How do you grip a helix that is acidic at one end and largely greasy at the other? That is the problem posed by this site on a two-component system CheB/CheR fusion protein from Duganella. Aspartate and glutamate give way to serine, then to alanine, leucine and cysteine, with a loop running alongside. A binder has to cover the nonpolar surface while leaving the charged groups either a partner or access to water.

The target sequence: MASAKQVLVVDDNVDVVESLSALLQCHGYETAAAHNGYEACDWVKDAMPKAIIMDLGMPWMDGFGAVRAIRRMPGAQSLPIIALTGSADRDSVKKAVAAGFTQHFSKPLNFDHLNSYLASLS

The starting design, a 68-residue helical minibinder: SERRRELRRLFEKILEIFRRQYKDIRPEEYARLDRDFEELLEREGDTSDLFEALVDFLRRVRERLERQ

Predicted complex (target, then binder):
């Protein structure tokens, strides 16, 4: 399995991707970047990451579409896929779970909570 | 001090990002980055909003470097 330690960060905002990647790297993770759902799907076809962190606010092929597509890929059924949301309301959480996300964190992001979750993954 | 070491590592990662993306960053811009990052840490270093502040910081720096 190539890149088993890599965390794939998916967001159309380059400053979000680079900020989160820098924080993750400071905590010992290797990271990869994708800037939309199609790039995320292409990346997973080439390598299986340790986890995916995906912003749901992307305007085109949203994170829900990408998660559904990734969940259909061989080996991706148990892949941790984490949603970053602009809202913590119950409807947003229900949609994320139904789409196949394994965890969600609302913005503003508490990085320590995200890192603790990532550390809990084997 | 543990927090300061963590934040210093974060700053070094940020510098690596910009060195890879911008070939000719002037010495005075590095000094400005250092000052601006220290100001960010004084305002936001212990808050749950550090990630959001970092995003805004990178955006502002990128806009500035793109104008050069």
């Amino acid at each position: 399995m190539a890149s088993a330690k890599q965390v794939l960060v998916v967001d159309d905002n380059v400053d979000v991707v680079e900020s989160l990647s820098a924080l993750l790297q400071c905590h010992g993770y290797e990271t990869a970047a994708a800037h939309n759902g199609y790039e995320a799907c292409d990346w997973v076809k080439d390598a299986m990451p340790k986890a995916i962190i995906m912003d749901l606010g992307m305007p085109w092929m949203d994170g829900f579409g990408a998660v559904r597509a990734i969940r259909r890929m061989p080996g991706a059924q148990s892949l941790p896929i984490i949603a970053l949301t602009g809202s913590a309301d119950r409807d947003s959480v229900k949609k994320a779970v139904a789409a196949g996300f394994t965890q969600h964190f609302s913005k503003p992001l508490n990085f320590d909570h995200l890192n603790s979750y990532l550390a809990s993954l084997s | 001090s543990e927090r300061r070491r963590e934040l210093r590592r974060l700053f070094e990662k940020i510098l690596e990002i910009f060195r890879r993306q911008y070939k000719d960053i002037r010495p005075e811009e590095y000094a400005r980055l250092d000052r601006d990052f220290e100001e960010l840490l004084e305002r936001e270093g212990d808050t749950s909003d550090l990630f959001e502040a970092l995003v805004d910081f990178l955006r502002r720096v990128r806009e500035r470097l793109e104008r050069q």

Every structure and every effect on binding described here comes from computation, not experiment.

The binder begins with its first and third helices against the target. On helix 1, Leu10 rests on the target's Ala22, Leu23 and Cys26. On helix 3, Phe51 and Leu54 cover the target's Ser19 and Leu23, while Val55, Leu58 and Arg59 gather around its Asp15. The binder's Arg62 forms salt bridges with the target's Asp15 and Glu18. Each step makes its changes to the binder that is the running best at that point.

In the first step, Arg9Leu appears to boost predicted binding. The arginine on helix 1 only grazes the target's Cys26, whereas the leucine settles against it. Cysteine is a fairly hydrophobic residue, so a compact nonpolar neighbour plausibly suits it better than a long, charged one. This variant becomes the running best.

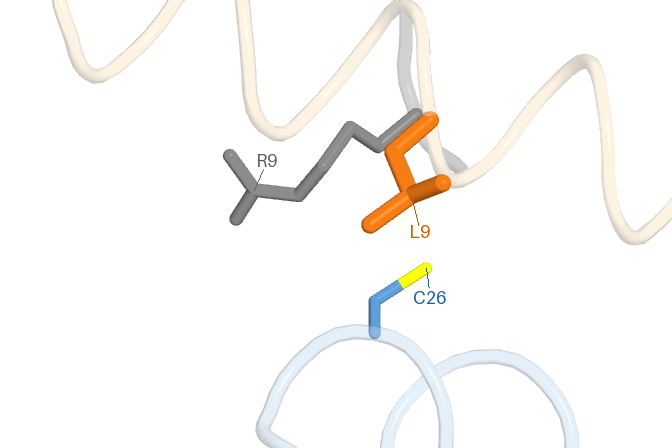
Arg9Leu beside the target's Cys26, with the old side chain in gray, the new one in orange and the target in blue. The close-ups each come from a single predicted structure, whose polar contacts are dashed; the text counts only contacts that most of the models share.

Leu54Asn, applied to this binder, yields a far looser binder in the prediction. Leu54 lies against the target's Ser19 and Leu23, and with asparagine there the binder can no longer be placed reliably. The two side chains are similar in size, which points to chemistry: an amide needs hydrogen bonds to replace the water it loses, and a leucine side chain across the interface offers none. Leu54 stays.

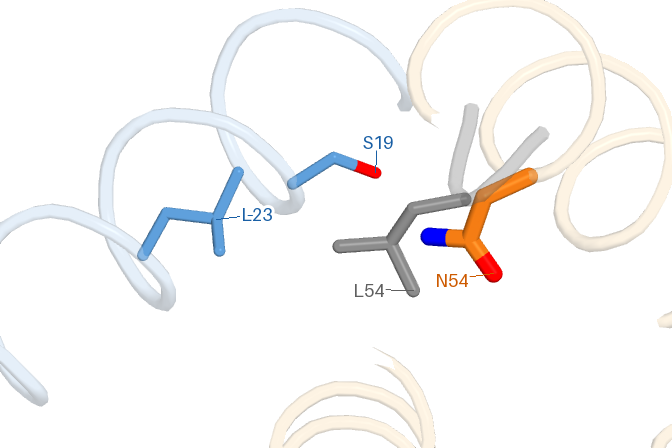
Leu54Asn with the target's Ser19 and Leu23.

The computed outcome of Leu58Val is a loss of binding. Leucine reaches from helix 3 to the target's Asp15, Glu18 and Ser19, but the shorter valine reaches only Asp15. A backbone hydrogen bond between the binder's Val55 and the target's Ser19 also disappears. Thinner coverage of the target helix is the likely cost, and the running best is unchanged.

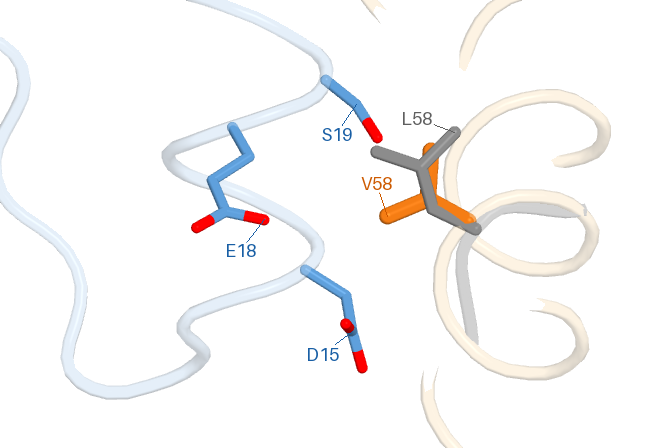
Leu58Val facing the target's Asp15, Glu18 and Ser19.

Following Glu6Ile + Leu9Glu + Thr47Ser + Leu58Val, the target is expected to be bound better than by the running best. Ile6 sits against the target's His27, which Glu6 only brushes in the preceding design. Glu9 keeps the contact with the target's Cys26, and the binder's Lys13 now joins it there. Meanwhile, Ser47 in the binder's loop gives up threonine's hydrogen bond to the target's Asp112, and Val58 sheds the same contacts as before.

All four changes are carried forward, including one that is unfavorable alone. Better packing around the target's Cys26 and His27 may outweigh the losses, but no single change can be given the credit.

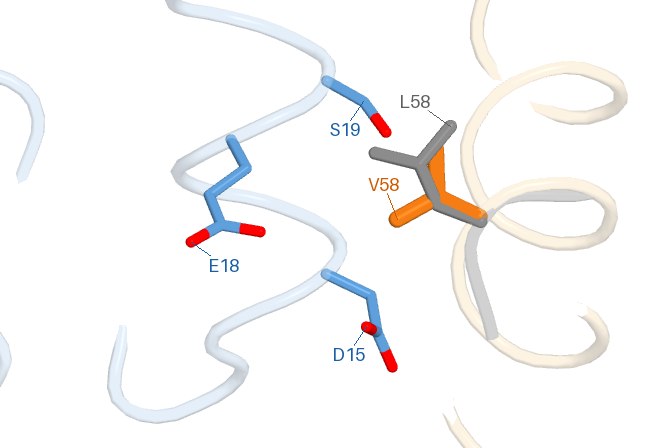
Leu58Val, one of this step's changes, with the target's Asp15, Glu18 and Ser19.

The Lys13Ile + Ile17Val + Gln21Asn variant, set against the running best, is a stronger predicted binder. Ile13 covers the same target residues as the lysine (Ala22, Gln25 and Cys26), and the binder's Ile6 now reaches Cys26 too. The target's Glu18 keeps a contact with binder position 17, but loses its hydrogen bond to position 21 and its salt bridge with Arg62. One reading is that nonpolar cover near Cys26 is worth more than these polar links, for which water competes. The three changes are kept together, their separate effects unknown.

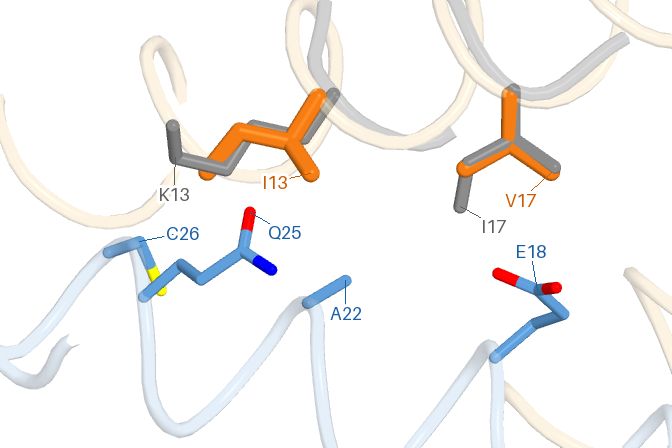
Lys13Ile and Ile17Val along the target's Glu18, Ala22, Gln25 and Cys26.

In the modelling, Ile6Arg + Leu40Phe + Leu50Gly + Phe51Thr appears to compromise binding severely. No dependable complex emerges, so only the old contacts can guide us. Phe51 spans the target's Ser19, Leu20, Leu23 and Leu109, a surface that threonine is probably too small to cover. Arg6 also puts a charge where isoleucine meets the target's Cys26 and His27. Binder positions 40 and 50 have little or no contact, though glycine could loosen helix 3. The set is dropped.

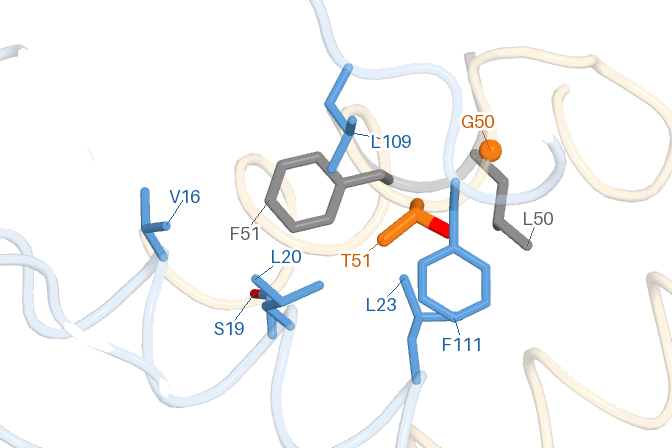
Phe51Thr and Leu50Gly laid onto the earlier design's pose, near the target's Ser19, Leu20, Leu23 and Leu109.

Applying Leu10Gln + Ile13Lys + Leu54His + Val55Phe yields a binder predicted to be much looser, and its position on the target becomes uncertain. Leu10, Ile13 and Leu54 form a nonpolar cover over the target's Ala22, Leu23 and Cys26, and each turns polar or charged. Phenylalanine also adds bulk where Val55 fits against the target's Asp15, Val16 and Ser19. Lost hydrophobic packing, crowding or both could be responsible, and none of these changes is retained.

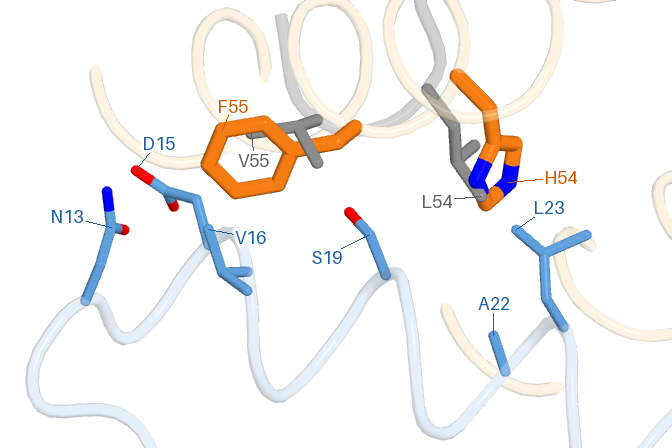
Val55Phe and Leu54His overlaid on the earlier design's pose, with the target's Asp15, Val16, Ser19 and Leu23.

The predicted outcome of Phe11Lys + Glu44Tyr is a gain in binding. Neither position 11 on helix 1 nor position 44 on helix 2 makes lasting contact with the target, before or after, so the contacts do not explain the result. The pair joins the running best.

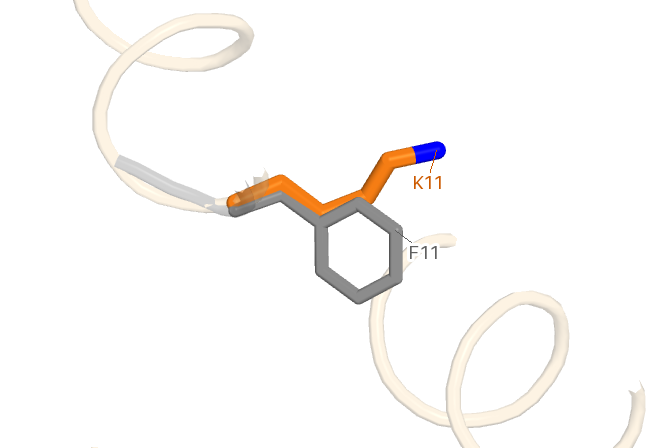
Phe11Lys on the binder, with no target residue close enough to be drawn.

After Ile6Leu + Ile13Leu + Ile14Val + Val55Asn, the target is expected to be bound far worse than by the running best. The variant has no trustworthy bound arrangement. The isoleucines being replaced line the target helix between Ala22 and His27, and their substitutes stay nonpolar but differ in shape. Val55Asn is the sharper chemical change, bringing an amide to a position that touches the target's Asp15 and Val16. It is a reasonable suspect, though not an isolated one, and the running best stands.

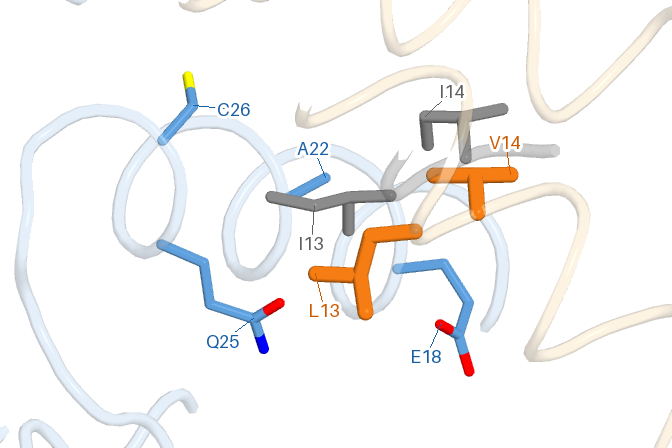
Ile13Leu and Ile14Val placed on the earlier design's pose, beside the target's Glu18, Ala22, Gln25 and Cys26.

Set against the running best, Ile14Glu + Leu50Ile + Val55Leu + Arg62Leu is a much weaker binder by computation, with no clear placement on the target. Glu14 puts a charge where isoleucine touches the target's Ala22, and Leu62 cannot make arginine's salt bridge to the target's Asp15. Both look like mismatches, one of charge against nonpolar surface and the other of hydrocarbon against an acid. The larger Leu55 may add crowding. These changes are set aside.

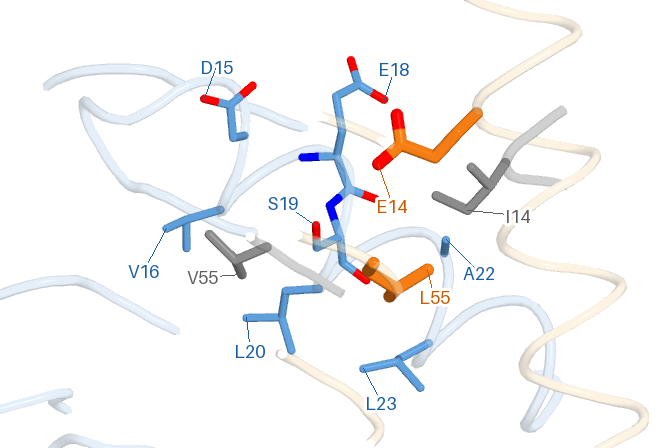
Val55Leu and Ile14Glu laid onto the earlier design's pose, with target residues including Asp15, Val16, Ser19 and Ala22.

Val17Tyr appears to be neutral for predicted binding. By now the binder's Val17 only skims the target's Glu18, and tyrosine restores a fuller contact. An extra contact need not be a useful one: a ring against a flexible, charged side chain may simply offer little. Val17 remains.

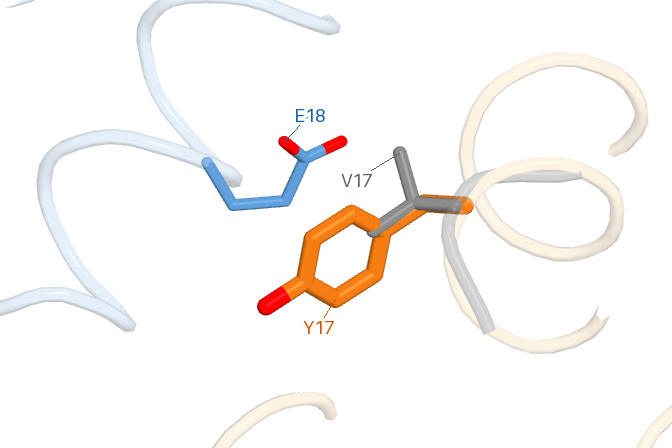
Val17Tyr next to the target's Glu18.

Leu7Glu yields a binder modelled as roughly equivalent to the running best. Neither side chain at position 7 engages the target steadily. A salt bridge between the binder's Arg3 and the target's Asp112 is lost, which suggests that this pairing contributes little. The design keeps Leu7.

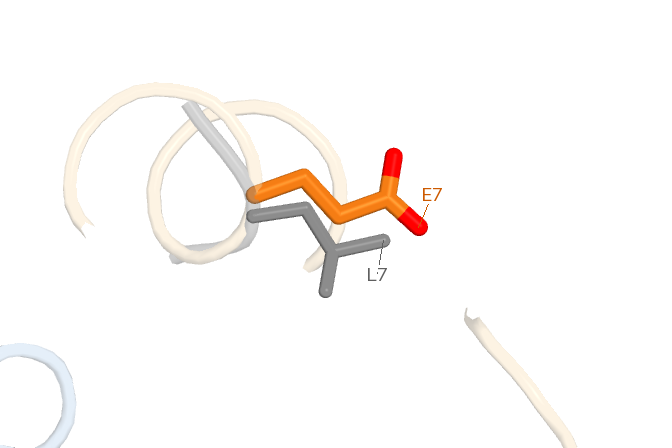
Leu7Glu on the binder, with no target residue near enough to show.

The computed outcome of Ile6Ala + Glu9His + Leu50Ile + Val58Pro is a large loss of binding, and no convincing complex is found. Val58 touches the target's Asp15 from within helix 3, where proline, lacking a backbone amide hydrogen, could distort the helix. Alanine at position 6 also removes most of the side chain that meets the target's Cys26 and His27. Either could matter, and the variant is discarded.

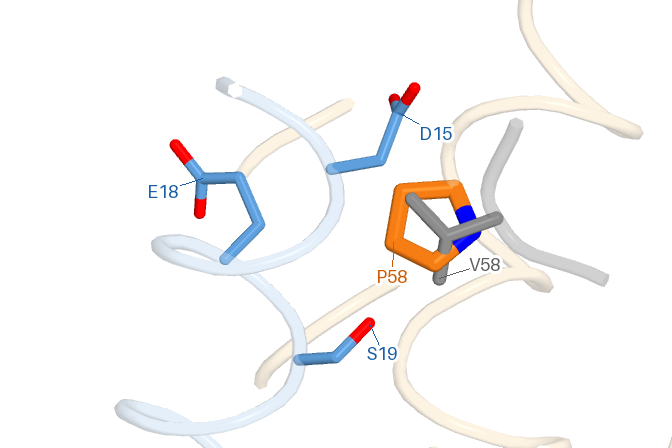
Val58Pro superimposed on the earlier design's pose, with the target's Asp15, Glu18 and Ser19.

Following Phe51Trp + Glu52Leu, the target is predicted to be bound far less well than by the running best. Phe51 sits between the target's helix and Leu109 in its loop, while Glu52 leans on the target's Pro108. The variant cannot be positioned with confidence. Tryptophan may be too large for the space that phenylalanine fills, although the change at 52 could share the blame. Both original residues stay.

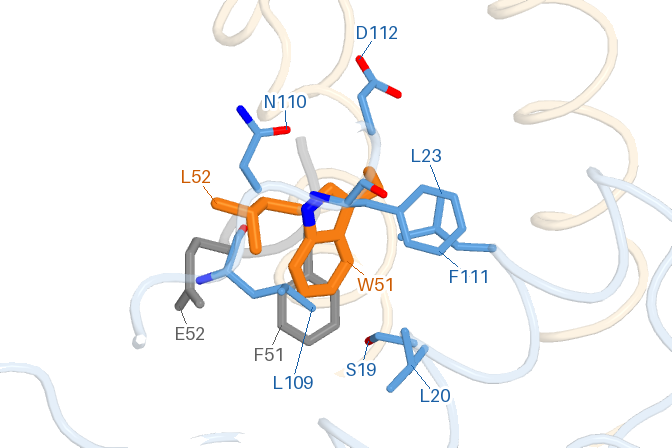
Phe51Trp and Glu52Leu laid onto the earlier design's pose, among target residues including Ser19, Leu20, Leu23 and Leu109.

The Leu10Tyr + Leu50Phe + Glu52Arg + Leu54Phe variant is a far weaker predicted binder than the running best. Here the new contacts can be inspected. Tyr10 gains a hydrogen bond to the target's His27 but leaves its Ala22, and Phe54 still meets the target's Ser19 and Leu23. Neither Phe50 nor Arg52 holds a steady contact, so position 52 lets go of the target's Pro108.

Elsewhere, the binder's Ile6 loses the target's Cys26 and His27, and Ile13 loses the target's Gln25. The larger rings may be propping helix 1 away from its partners, at a cost that the new hydrogen bond does not repay. Nothing is carried forward.

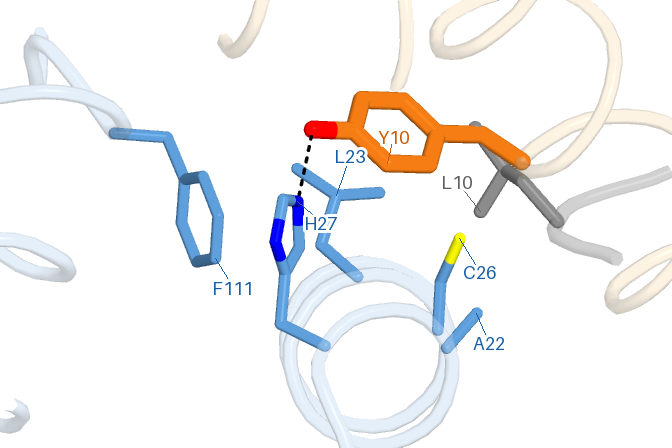
Leu10Tyr with the target's Ala22, Leu23, Cys26, His27 and Phe111.

In the prediction, Leu10Tyr + Ile13Asn + Leu54Tyr + Arg59Asn appears to compromise binding heavily, leaving no reliable bound structure. Tyrosines replace both leucines at the target's Leu23, and asparagines replace Ile13 over its Ala22, Gln25 and Cys26 and Arg59 beside its Asp15. Added bulk and polarity in the middle of the interface are plausible causes, and the running best is retained.

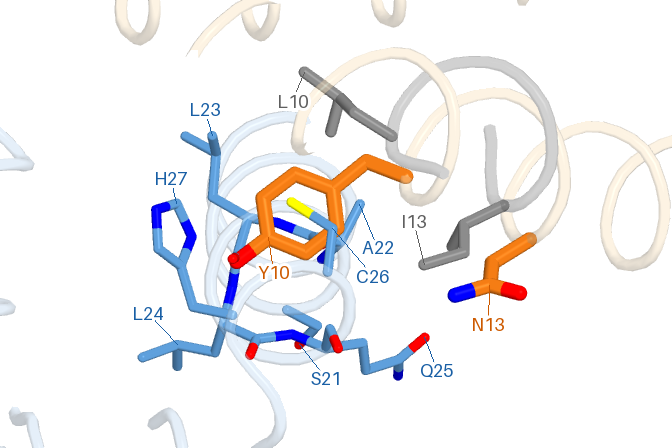
Leu10Tyr and Ile13Asn overlaid on the earlier design's pose, along the target's helix from Ser21 to His27.

The best design overall is the one reached with Phe11Lys + Glu44Tyr. Relative to the start, it carries Glu6Ile + Arg9Glu + Phe11Lys + Lys13Ile + Ile17Val + Gln21Asn + Glu44Tyr + Thr47Ser + Leu58Val. It is predicted to bind far better than the starting design, and its interface is modelled with confidence.

Its sequence: SERRRILRELKEIILEVFRRNYKDIRPEEYARLDRDFEELLERYGDSSDLFEALVDFVRRVRERLERQ

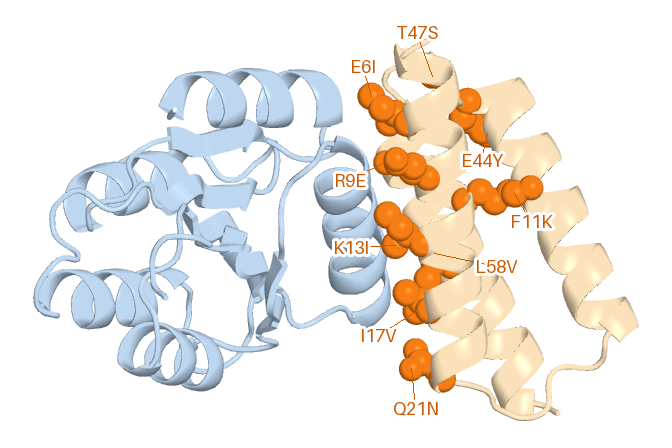
The whole final complex, with the target in pale blue, the binder in pale orange and the side chains that differ from the start as orange spheres.

For this target, the predictions favor a closely fitted nonpolar centre. That means the binder's Phe51 between the target's helix and Leu109, Leu10 and Leu54 around the target's Leu23, and a small Val55 against its Asp15 and Val16. Every variant that alters one of these four fares far worse, though only Leu54Asn is tested alone. Isoleucines at binder positions 6, 13 and 14 extend the cover over the target's Ala22, Cys26 and His27, with support that comes from combined changes.

At the acidic end, the favored design keeps Arg59 and Arg62 against the target's Asp15, while contacts with its Glu18 seem more dispensable. Binder position 58 tolerates valine, although leucine is predicted to bind better in the direct comparison. The predictions argue against polar residues or larger rings in the nonpolar centre and, more tentatively, against glycine or proline within helix 3.